# Exploring a nanobody interface with a Microbacterium DUF2470 protein

The target, a DUF2470 domain-containing protein from Microbacterium: MKRVTYDDATYLIAADAAEALSEYARVLAHAGSADAVTLRCLSSDGDAVQATFLLHAHTPLLVEPTSCELDAPDNGDAIGELRDRIDRMQHPASRGNEQP

The starting nanobody (VHH): QVQLVESGGGLVQAGGSLRLSCAASGYTSSLHVMGWYRQAPGKERELVAGILIRRGSTYYADSVKGRFTISRDNAKNTVYLQMNSLKPEDTAVYYCAAGDASTVGFAYWGQGTQVTVSS

Computed backbone of the complex, before any changes:
């Protein structure tokens, strides 16, 4: 898993979900855009939680590798949606067909 | 499943103030984020302010920082946008939006309320 620090809170998230979150944050910042993302995480106490991230150019987001052995909550659907949103923002021709 | 109703829009002179309200109803316990978008004619819709429901963390677009304040009343599931020092460039339809844990982004949208700032 990876450790994600956001707004003074720390979460453990599956590595692929943390990477998708970090890439979306970077893409939003470059475009001067903002969005919200909710992911299934482990809190610092080890509890399963859902954390919402407001992503924008000044988002206080830190992603760090860990050797954590705990099983990560599944984020397969969210990762797919994040990757779709990243792709749409990086391919302006496809943006013309996008619904809000 | 969630309905959002905006109010408080209208016509105001430049330098004036307006307060927008957004009442949420339905399965509101699942909401994690609420915010205000605006769309001016010929422009893309932009998020101007957002608030995390549980944490209270806020976001403001650079164009409104220091002038707009988002807040909420937990007891009434209502979010407010206080708009001060209004400029003609703030003229737009303002939409309340909300997201829950089952979606990325803002899945629920109000009908919008017109804000017009005259010089």
């Amino acid at each position: 898993m990876k450790r994600v620090t956001y707004d003074d809170a720390t979460y453990l998230i599956a590595a692929d979900a943390a990477e998708a979150l970090s890439e979306y944050a970077r893409v939003l910042a470059h475009a001067g855009s903002a969005d919200a993302v909710t992911l299934r995480c482990l809190s610092s106490d080890g509890d399963a939680v859902q954390a919402t991230f407001l992503l924008h150019a000044h988002t206080p987001l830190l992603v760090e590798p860990t050797s954590c052995e705990l099983d990560a909550p599944d984020n397969g659907d969210a990762i797919g949606e994040l990757r779709d949103r990243i792709d749409r923002m990086q391919h302006p021709a496809s943006r013309g067909n996008e619904q809000p | 499943q969630v309905q959002l109703v905006e109010s408080g829009g209208g016509l105001v002179q430049a330098g004036g103030s307006l307060r927008l309200s957004c009442a949420a109803s339905g399965y509101t316990s699942s909401l994690h984020v609420m915010g205000w978008y605006r769309q001016a004619p010929g422009k893309e819709r932009e998020l101007v302010a957002g608030i995390l429901i549980r944490r209270g963390s806020t976001y403001y677009a650079d164009s409104v920082k220091g002038r707009f304040t988002i807040s909420r009343d937990n007891a009434k599931n209502t979010v407010y946008l206080q708009m001060n020092s209004l400029k003609p460039e703030d003229t737009a339809v303002y939409y309340c939006a909300a997201g829950d844990a089952s979606t990325v982004g803002f899945a629920y949208w109000g009908q919008g309320t017109q804000v017009t700032v005259s010089s």

The site spans target strands carrying Ala36, Thr38, Gln50, Thr52 and Leu54, loops carrying Asp7, Ala34 and His56, and a helical patch around Ala78, Glu81, Leu82 and Arg85. Residues are numbered sequentially along each chain, without an antibody numbering scheme.

Every structure and outcome here is a computational prediction, and none comes from a laboratory measurement. Each variant alters the binder in the best design so far and is compared with that design, which stays in place unless a variant improves on it.

## 1. Y59T/G105D

How does Y59T/G105D alter the interaction with the target?

Result: The predicted interaction is greatly diminished. In the starting binder, CDR2 Tyr59 rests against target Ala34 and His56, while CDR3 Gly105 forms a backbone hydrogen bond with target Ala36. The variant has no reliable pose. Threonine may be too short to replace the ring, and aspartate brings negative charge near target Glu81.

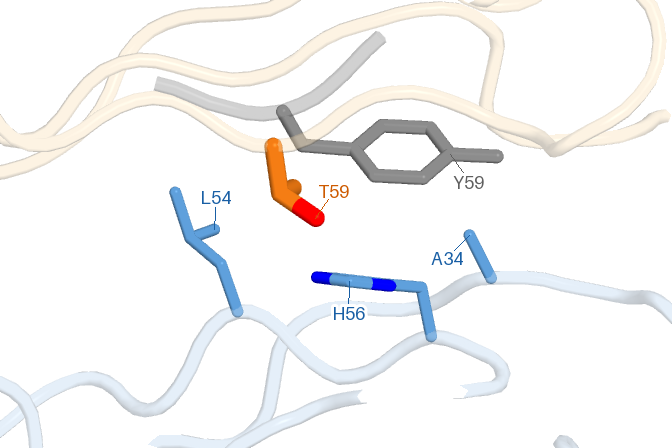
Y59T beside target Ala34, Leu54 and His56, with the old side chain gray, the new one orange and target residues blue. In every panel, a dashed line is a polar contact in that particular model; the description keeps to bonds found in a majority of the models.

## 2. L52V/V104D

In the model, does L52V/V104D tighten or loosen the complex?

Result: It loosens the modelled complex sharply. Binder Leu52 normally meets target Thr52 and Leu54, and binder Val104 sits against target Ala78, Glu81, Leu82 and Arg85. The new contacts are uncertain, but shortening one hydrophobic side chain and charging the other plausibly weakens both patches.

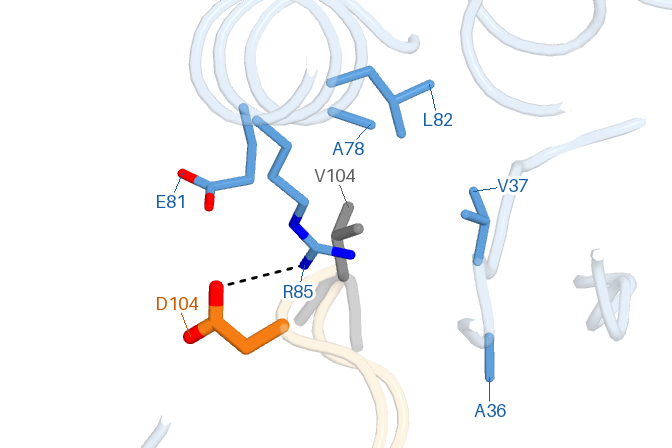
V104D near target Ala78, Glu81, Leu82 and Arg85.

## 3. R55L/V104D

What impact does R55L/V104D have on the bound state?

Result: The predicted bound state is destabilised, with no dependable placement. Binder Arg55 forms a salt bridge with target Asp7 and a hydrogen bond to its backbone, which leucine's side chain cannot do. Asp104 again replaces a hydrophobic contact, though its own share of the loss is unknown.

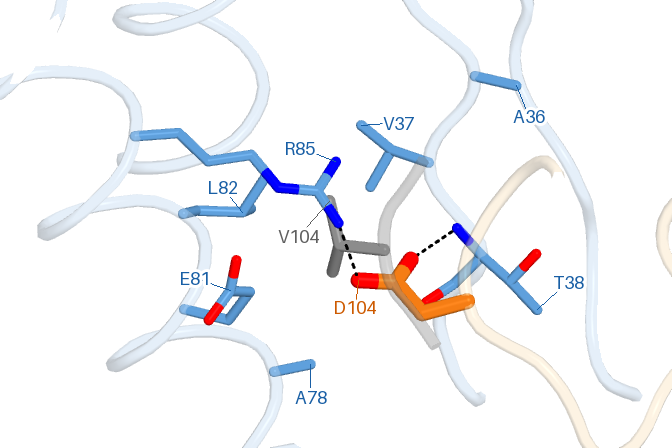
V104D with target Val37, Thr38, Ala78 and Glu81 among its neighbours.

## 4. G50L/G105Q

What does G50L/G105Q do to the interaction?

Result: The computed interaction is much weaker. Binder Gly50 only grazes target Leu54, and Gly105 binds through its backbone. The model cannot place the variant with confidence. Leucine may crowd CDR2, or polar glutamine may suit the surroundings of position 105 poorly.

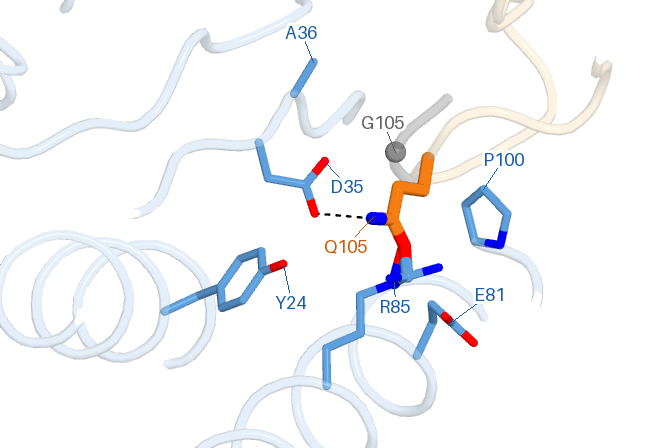
G105Q near target Tyr24, Ala36, Glu81 and Arg85.

## 5. L52F/R55K

Is the complex tighter or looser with L52F/R55K?

Result: It is predicted to be far looser, and its geometry is uncertain. Phenylalanine may fit badly where binder Leu52 meets target Thr52 and Leu54. Lysine keeps the charge of binder Arg55 but lacks the branched guanidinium group that can make several hydrogen bonds around target Asp7.

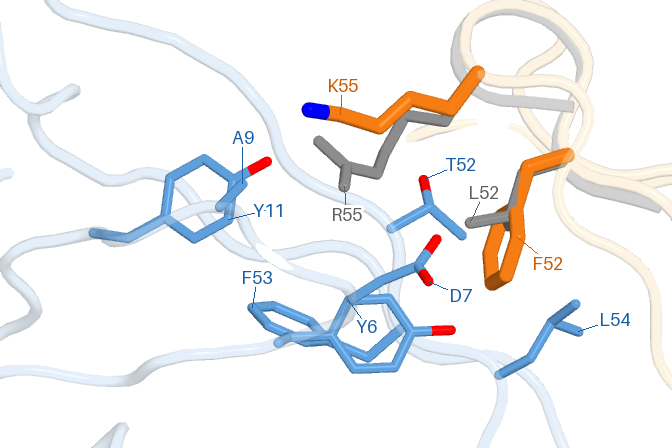
L52F/R55K laid onto the earlier design's pose, near target Tyr6, Asp7, Thr52 and Leu54.

## 6. V33R/Y59N

How does the bound state respond to V33R/Y59N?

Result: The modelled bound state is strongly destabilised. In CDR1, binder Val33 nestles against target Ala36 and Thr52, a spot that probably has little room for a long, charged arginine. Asparagine also removes the ring at binder position 59. No trustworthy pose emerges.

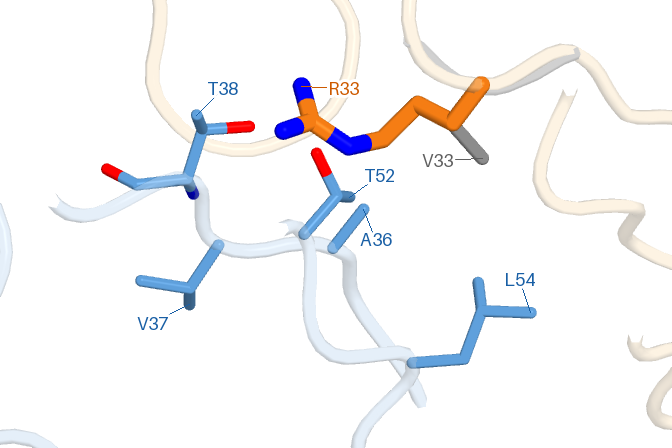
V33R laid onto the earlier design's pose, near target Ala36, Thr38, Thr52 and Leu54.

## 7. R55M/G105N

How does R55M/G105N affect the interaction?

Result: The predicted interaction falls steeply, leaving no convincing pose. Methionine has much of the length of binder Arg55 but no charge to pair with target Asp7. Asparagine adds a polar group where binder Gly105 lies close to target Ala36. Either could be responsible.

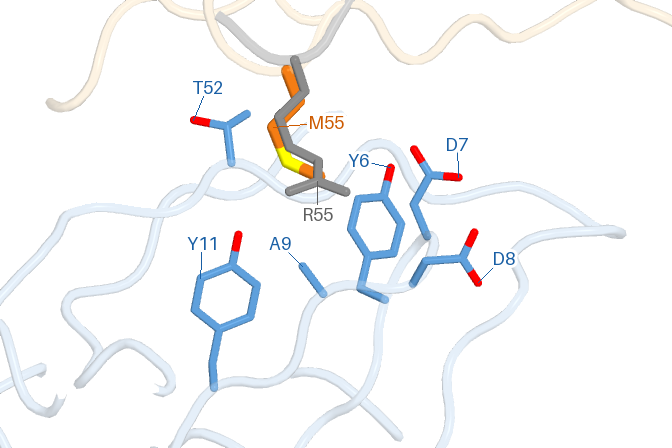
R55M near target Tyr6, Asp7 and Asp8.

## 8. Y59V/A101R

Does Y59V/A101R tighten or loosen the complex?

Result: It loosens the computed complex considerably, and the new contacts are unresolved. Valine probably covers less of target Ala34 and His56 than binder Tyr59 does. Arginine also adds bulk and charge where the small binder Ala101 touches target Gln50.

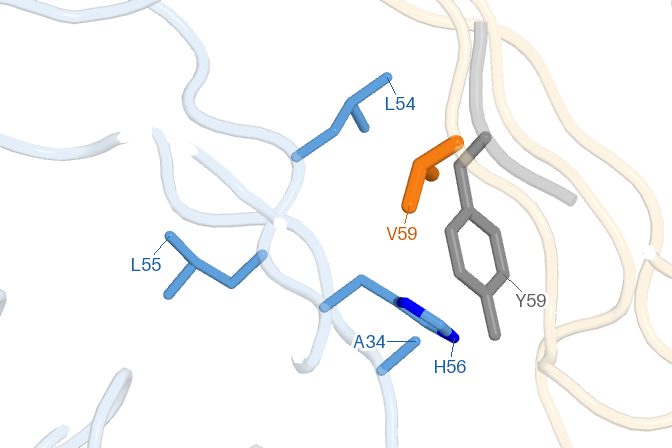
Y59V beside target Ala34, Leu54 and His56.

## 9. Y59L/G105P

How would you describe the bound state after Y59L/G105P?

Result: It is predicted to be much less stable, with no settled pose. Leucine is hydrophobic but lacks the flat face of binder Tyr59. Proline restricts the backbone and has no amide hydrogen, which could disrupt the pairing of binder position 105 with target Ala36.

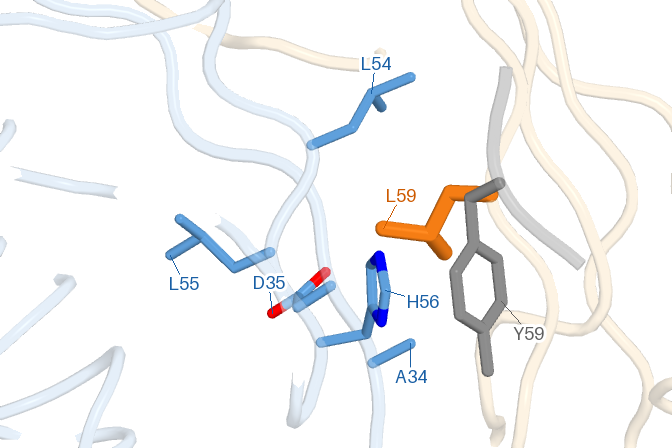
Y59L near target Ala34, Asp35, Leu54 and His56.

## 10. V104G/F106L

How does V104G/F106L change the interaction?

Result: The modelled interaction is greatly reduced. Glycine removes the binder Val104 side chain from the target's helical patch, and leucine replaces the binder Phe106 ring that lies over target Ala36. Lost packing and a floppier CDR3 could explain why the variant has no reliable placement.

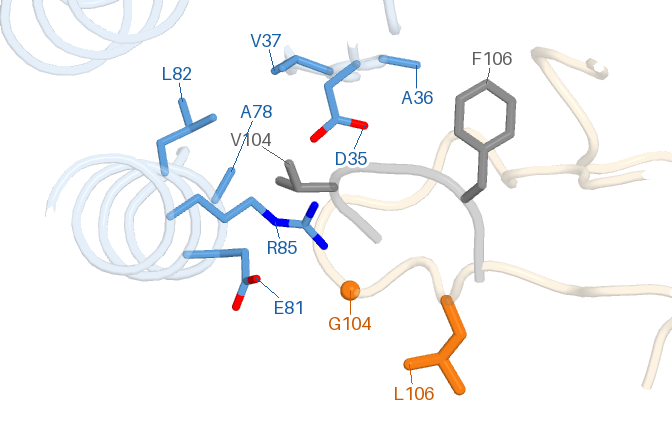
V104G/F106L laid onto the earlier design's pose, near target Ala36, Ala78, Leu82 and Arg85.

## 11. Y59V/V104Y

Does the complex tighten or loosen with Y59V/V104Y?

Result: The predicted complex loosens markedly. Binder position 59 again loses its ring, while a large tyrosine replaces the compact binder Val104 beside target Ala78 and Leu82. Without a dependable pose, it is unclear whether the tyrosine contributes to the loss.

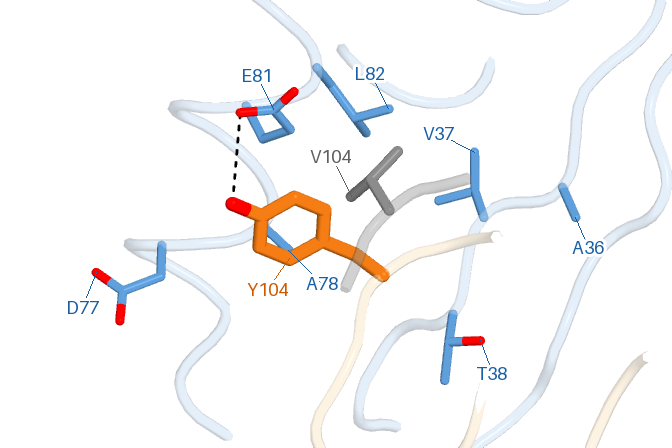
V104Y near target Thr38, Asp77, Ala78 and Glu81.

## 12. H32Q/V33A

What is the effect of H32Q/V33A on the bound state?

Result: The computed bound state is destabilised, and its pose is uncertain. Binder His32 touches target Gln50 and hydrogen-bonds to target Thr52, a geometry that flexible glutamine may not reproduce. Alanine probably leaves a gap where binder Val33 meets target Ala36 and Thr52.

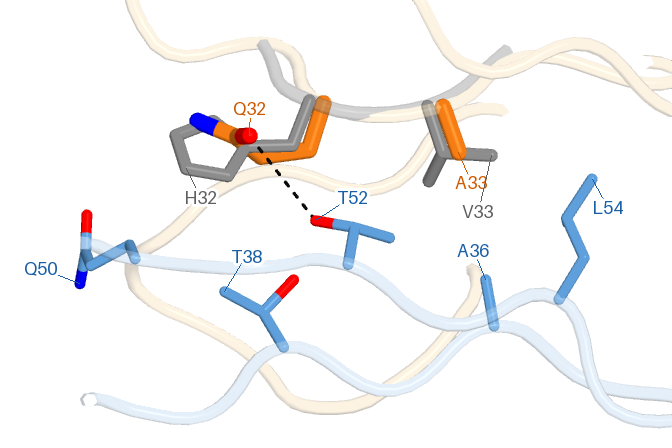
H32Q/V33A near target Ala36, Gln50 and Thr52.

## 13. Y59W/G105F

How does Y59W/G105F alter the interaction?

Result: The predicted interaction is greatly enhanced, and this variant becomes the best design so far. Binder Trp59 keeps tyrosine's contacts with target Ala34 and His56 and also reaches target Leu54. Binder Phe105 trades glycine's backbone hydrogen bond for packing against target Val37, Glu81, Leu82 and Arg85, while binder Val104 lets go of Leu82.

Both rings probably bury more nonpolar surface, since even glutamate and arginine have carbon stems that a ring can lie against. The gain belongs to the pair, as neither substitution is tested alone.

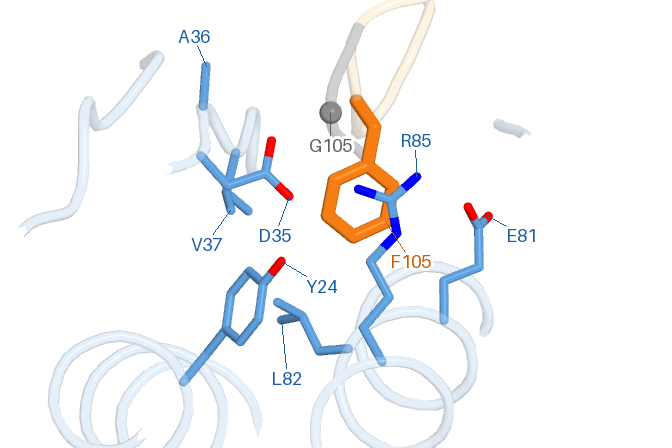
G105F among target Tyr24, Val37, Glu81, Leu82 and Arg85.

## 14. V33S/F106W

In the model, is the complex tightened or loosened by V33S/F106W?

Result: The modelled complex is loosened greatly. Binder Ser33 loses valine's contact with target Ala36 and only brushes target Thr52. Binder Trp106 lies against Ala36 as phenylalanine does, gaining no new partner. The contacts point toward lost packing at position 33, though tryptophan may also carry a cost.

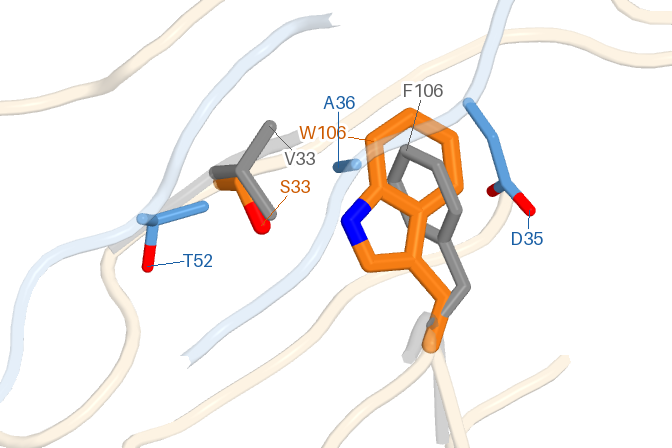
V33S/F106W beside target Asp35, Ala36 and Thr52.

## 15. V33Q/W59Q

What happens to the bound state with V33Q/W59Q?

Result: It is predicted to be severely destabilised, with no credible pose. Polar glutamines replace binder Val33, against target Ala36 and Thr52, and binder Trp59, against target Ala34, Leu54 and His56. Burying an amide without hydrogen-bond partners is costly, which may apply at both spots.

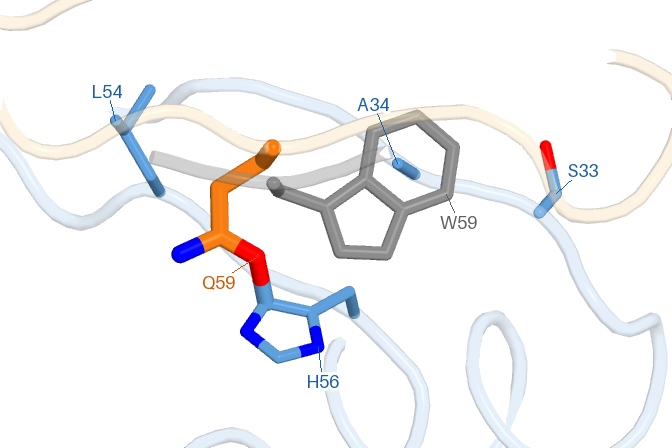
W59Q near target Ser33, Ala34, Leu54 and His56.

## 16. V33A/F105I

What does V33A/F105I do to the interaction?

Result: The computed interaction is much diminished, and the binder's placement becomes unreliable. Alanine again trims binder Val33. Isoleucine keeps binder position 105 hydrophobic, but its branched shape may not match the ring's fit between target Val37 and the helix.

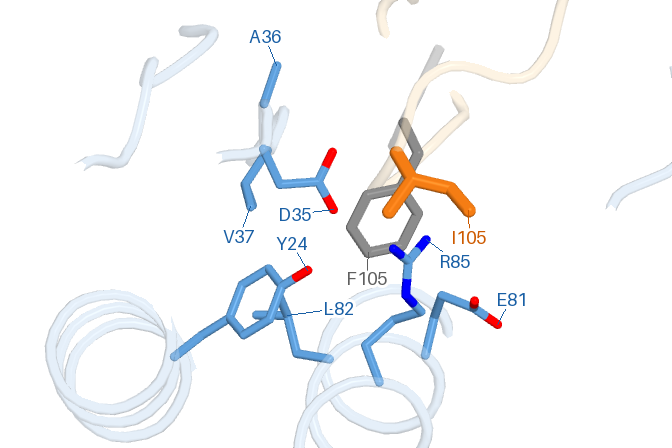
F105I among target Val37, Glu81, Leu82 and Arg85.

## 17. L31I/V104T

Does L31I/V104T make the complex tighter or looser?

Result: It tightens the predicted complex, and both substitutions are carried forward. Binder Val104 by now forms a backbone hydrogen bond with target Thr38 and touches target Ala78 and Glu81. Threonine, similar in shape, keeps Thr38 and Ala78 but drops Glu81. Neither leucine nor isoleucine at binder position 31 touches the target consistently, so the contacts do not explain the gain.

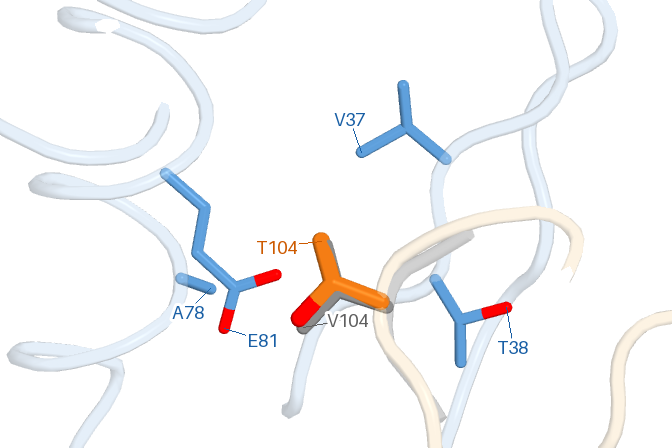
V104T beside target Val37, Thr38, Ala78 and Glu81.

## 18. H32R/I51T

How would you characterise the impact of H32R/I51T on the bound state?

Result: The modelled bound state is stabilised, making this the best design so far. Binder His32 touches target Gln50 and hydrogen-bonds to target Thr52, whereas Arg32 hydrogen-bonds to the Gln50 backbone and rests against Thr52. Arginine's reach may suit that arrangement. Binder position 51 makes no lasting target contact before or after, but an indirect effect remains possible. Elsewhere, binder Phe105 loses a contact with target Tyr24.

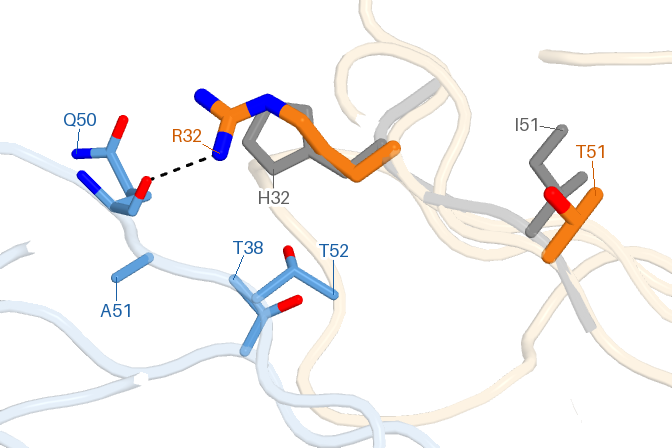
H32R/I51T with target Thr38, Gln50, Ala51 and Thr52.

## 19. R32D/T104Y

How does R32D/T104Y affect the interaction?

Result: The predicted interaction is greatly diminished. Binder Asp32 still touches target Thr52 but loses the hydrogen bond to the target Gln50 backbone. Binder Tyr104 keeps threonine's contacts with target Thr38 and Ala78, adding a hydrogen bond to target Arg40 and packing against target Asp77. Binder Ala101 also gains contact with Gln50. These additions do not rescue the variant, perhaps because short, acidic aspartate cannot donate arginine's hydrogen bond, though tyrosine may share the blame.

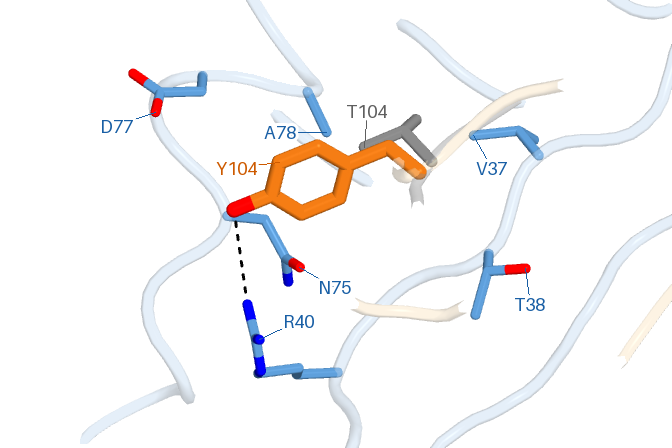
T104Y near target Thr38, Arg40, Asp77 and Ala78.

## The overall best design

Variant 18 is the best overall, carrying L31I/H32R/I51T/Y59W/V104T/G105F. It has a confidently modelled interface and is predicted to bind far better than the starting nanobody.

Its sequence: QVQLVESGGGLVQAGGSLRLSCAASGYTSSIRVMGWYRQAPGKERELVAGTLIRRGSTWYADSVKGRFTISRDNAKNTVYLQMNSLKPEDTAVYYCAAGDASTTFFAYWGQGTQVTVSS

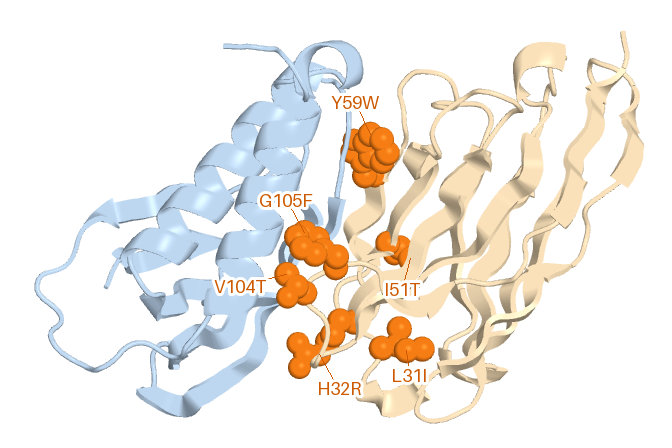
The whole final complex, with the target pale blue, the binder pale orange and side chains that differ from the start as orange spheres.

## What does this target want from a binder?

The predictions favor large aromatic side chains at binder positions 59 and 105, introduced together in the largest gain. Trp59 finally covers target Ser33, Ala34 and His56, while Phe105 fits against target Val37, Glu81, Leu82 and Arg85.

Between them, the models favor hydrophobic packing on the target's strands: binder Val33 against Ala36 and Thr52, binder Leu52 against Tyr6, Thr52 and Leu54, and binder Phe106 against Ala36. Framework Leu47 adds a contact with target Ala34.

The favored polar anchors are binder Arg55, salt-bridged to target Asp7 and Asp8, and binder Arg32, hydrogen-bonded to the target Gln50 backbone. Binder position 104 does well with a compact, branched threonine or valine, its backbone paired with target Thr38.

The predictions discourage non-aromatic residues at binder position 59, polar residues, proline or isoleucine at 105, aspartate at 32 or 104, and the tested replacements for Val33, Leu52, Arg55 and Phe106. Because every variant changes two residues, these single-position preferences remain inferences.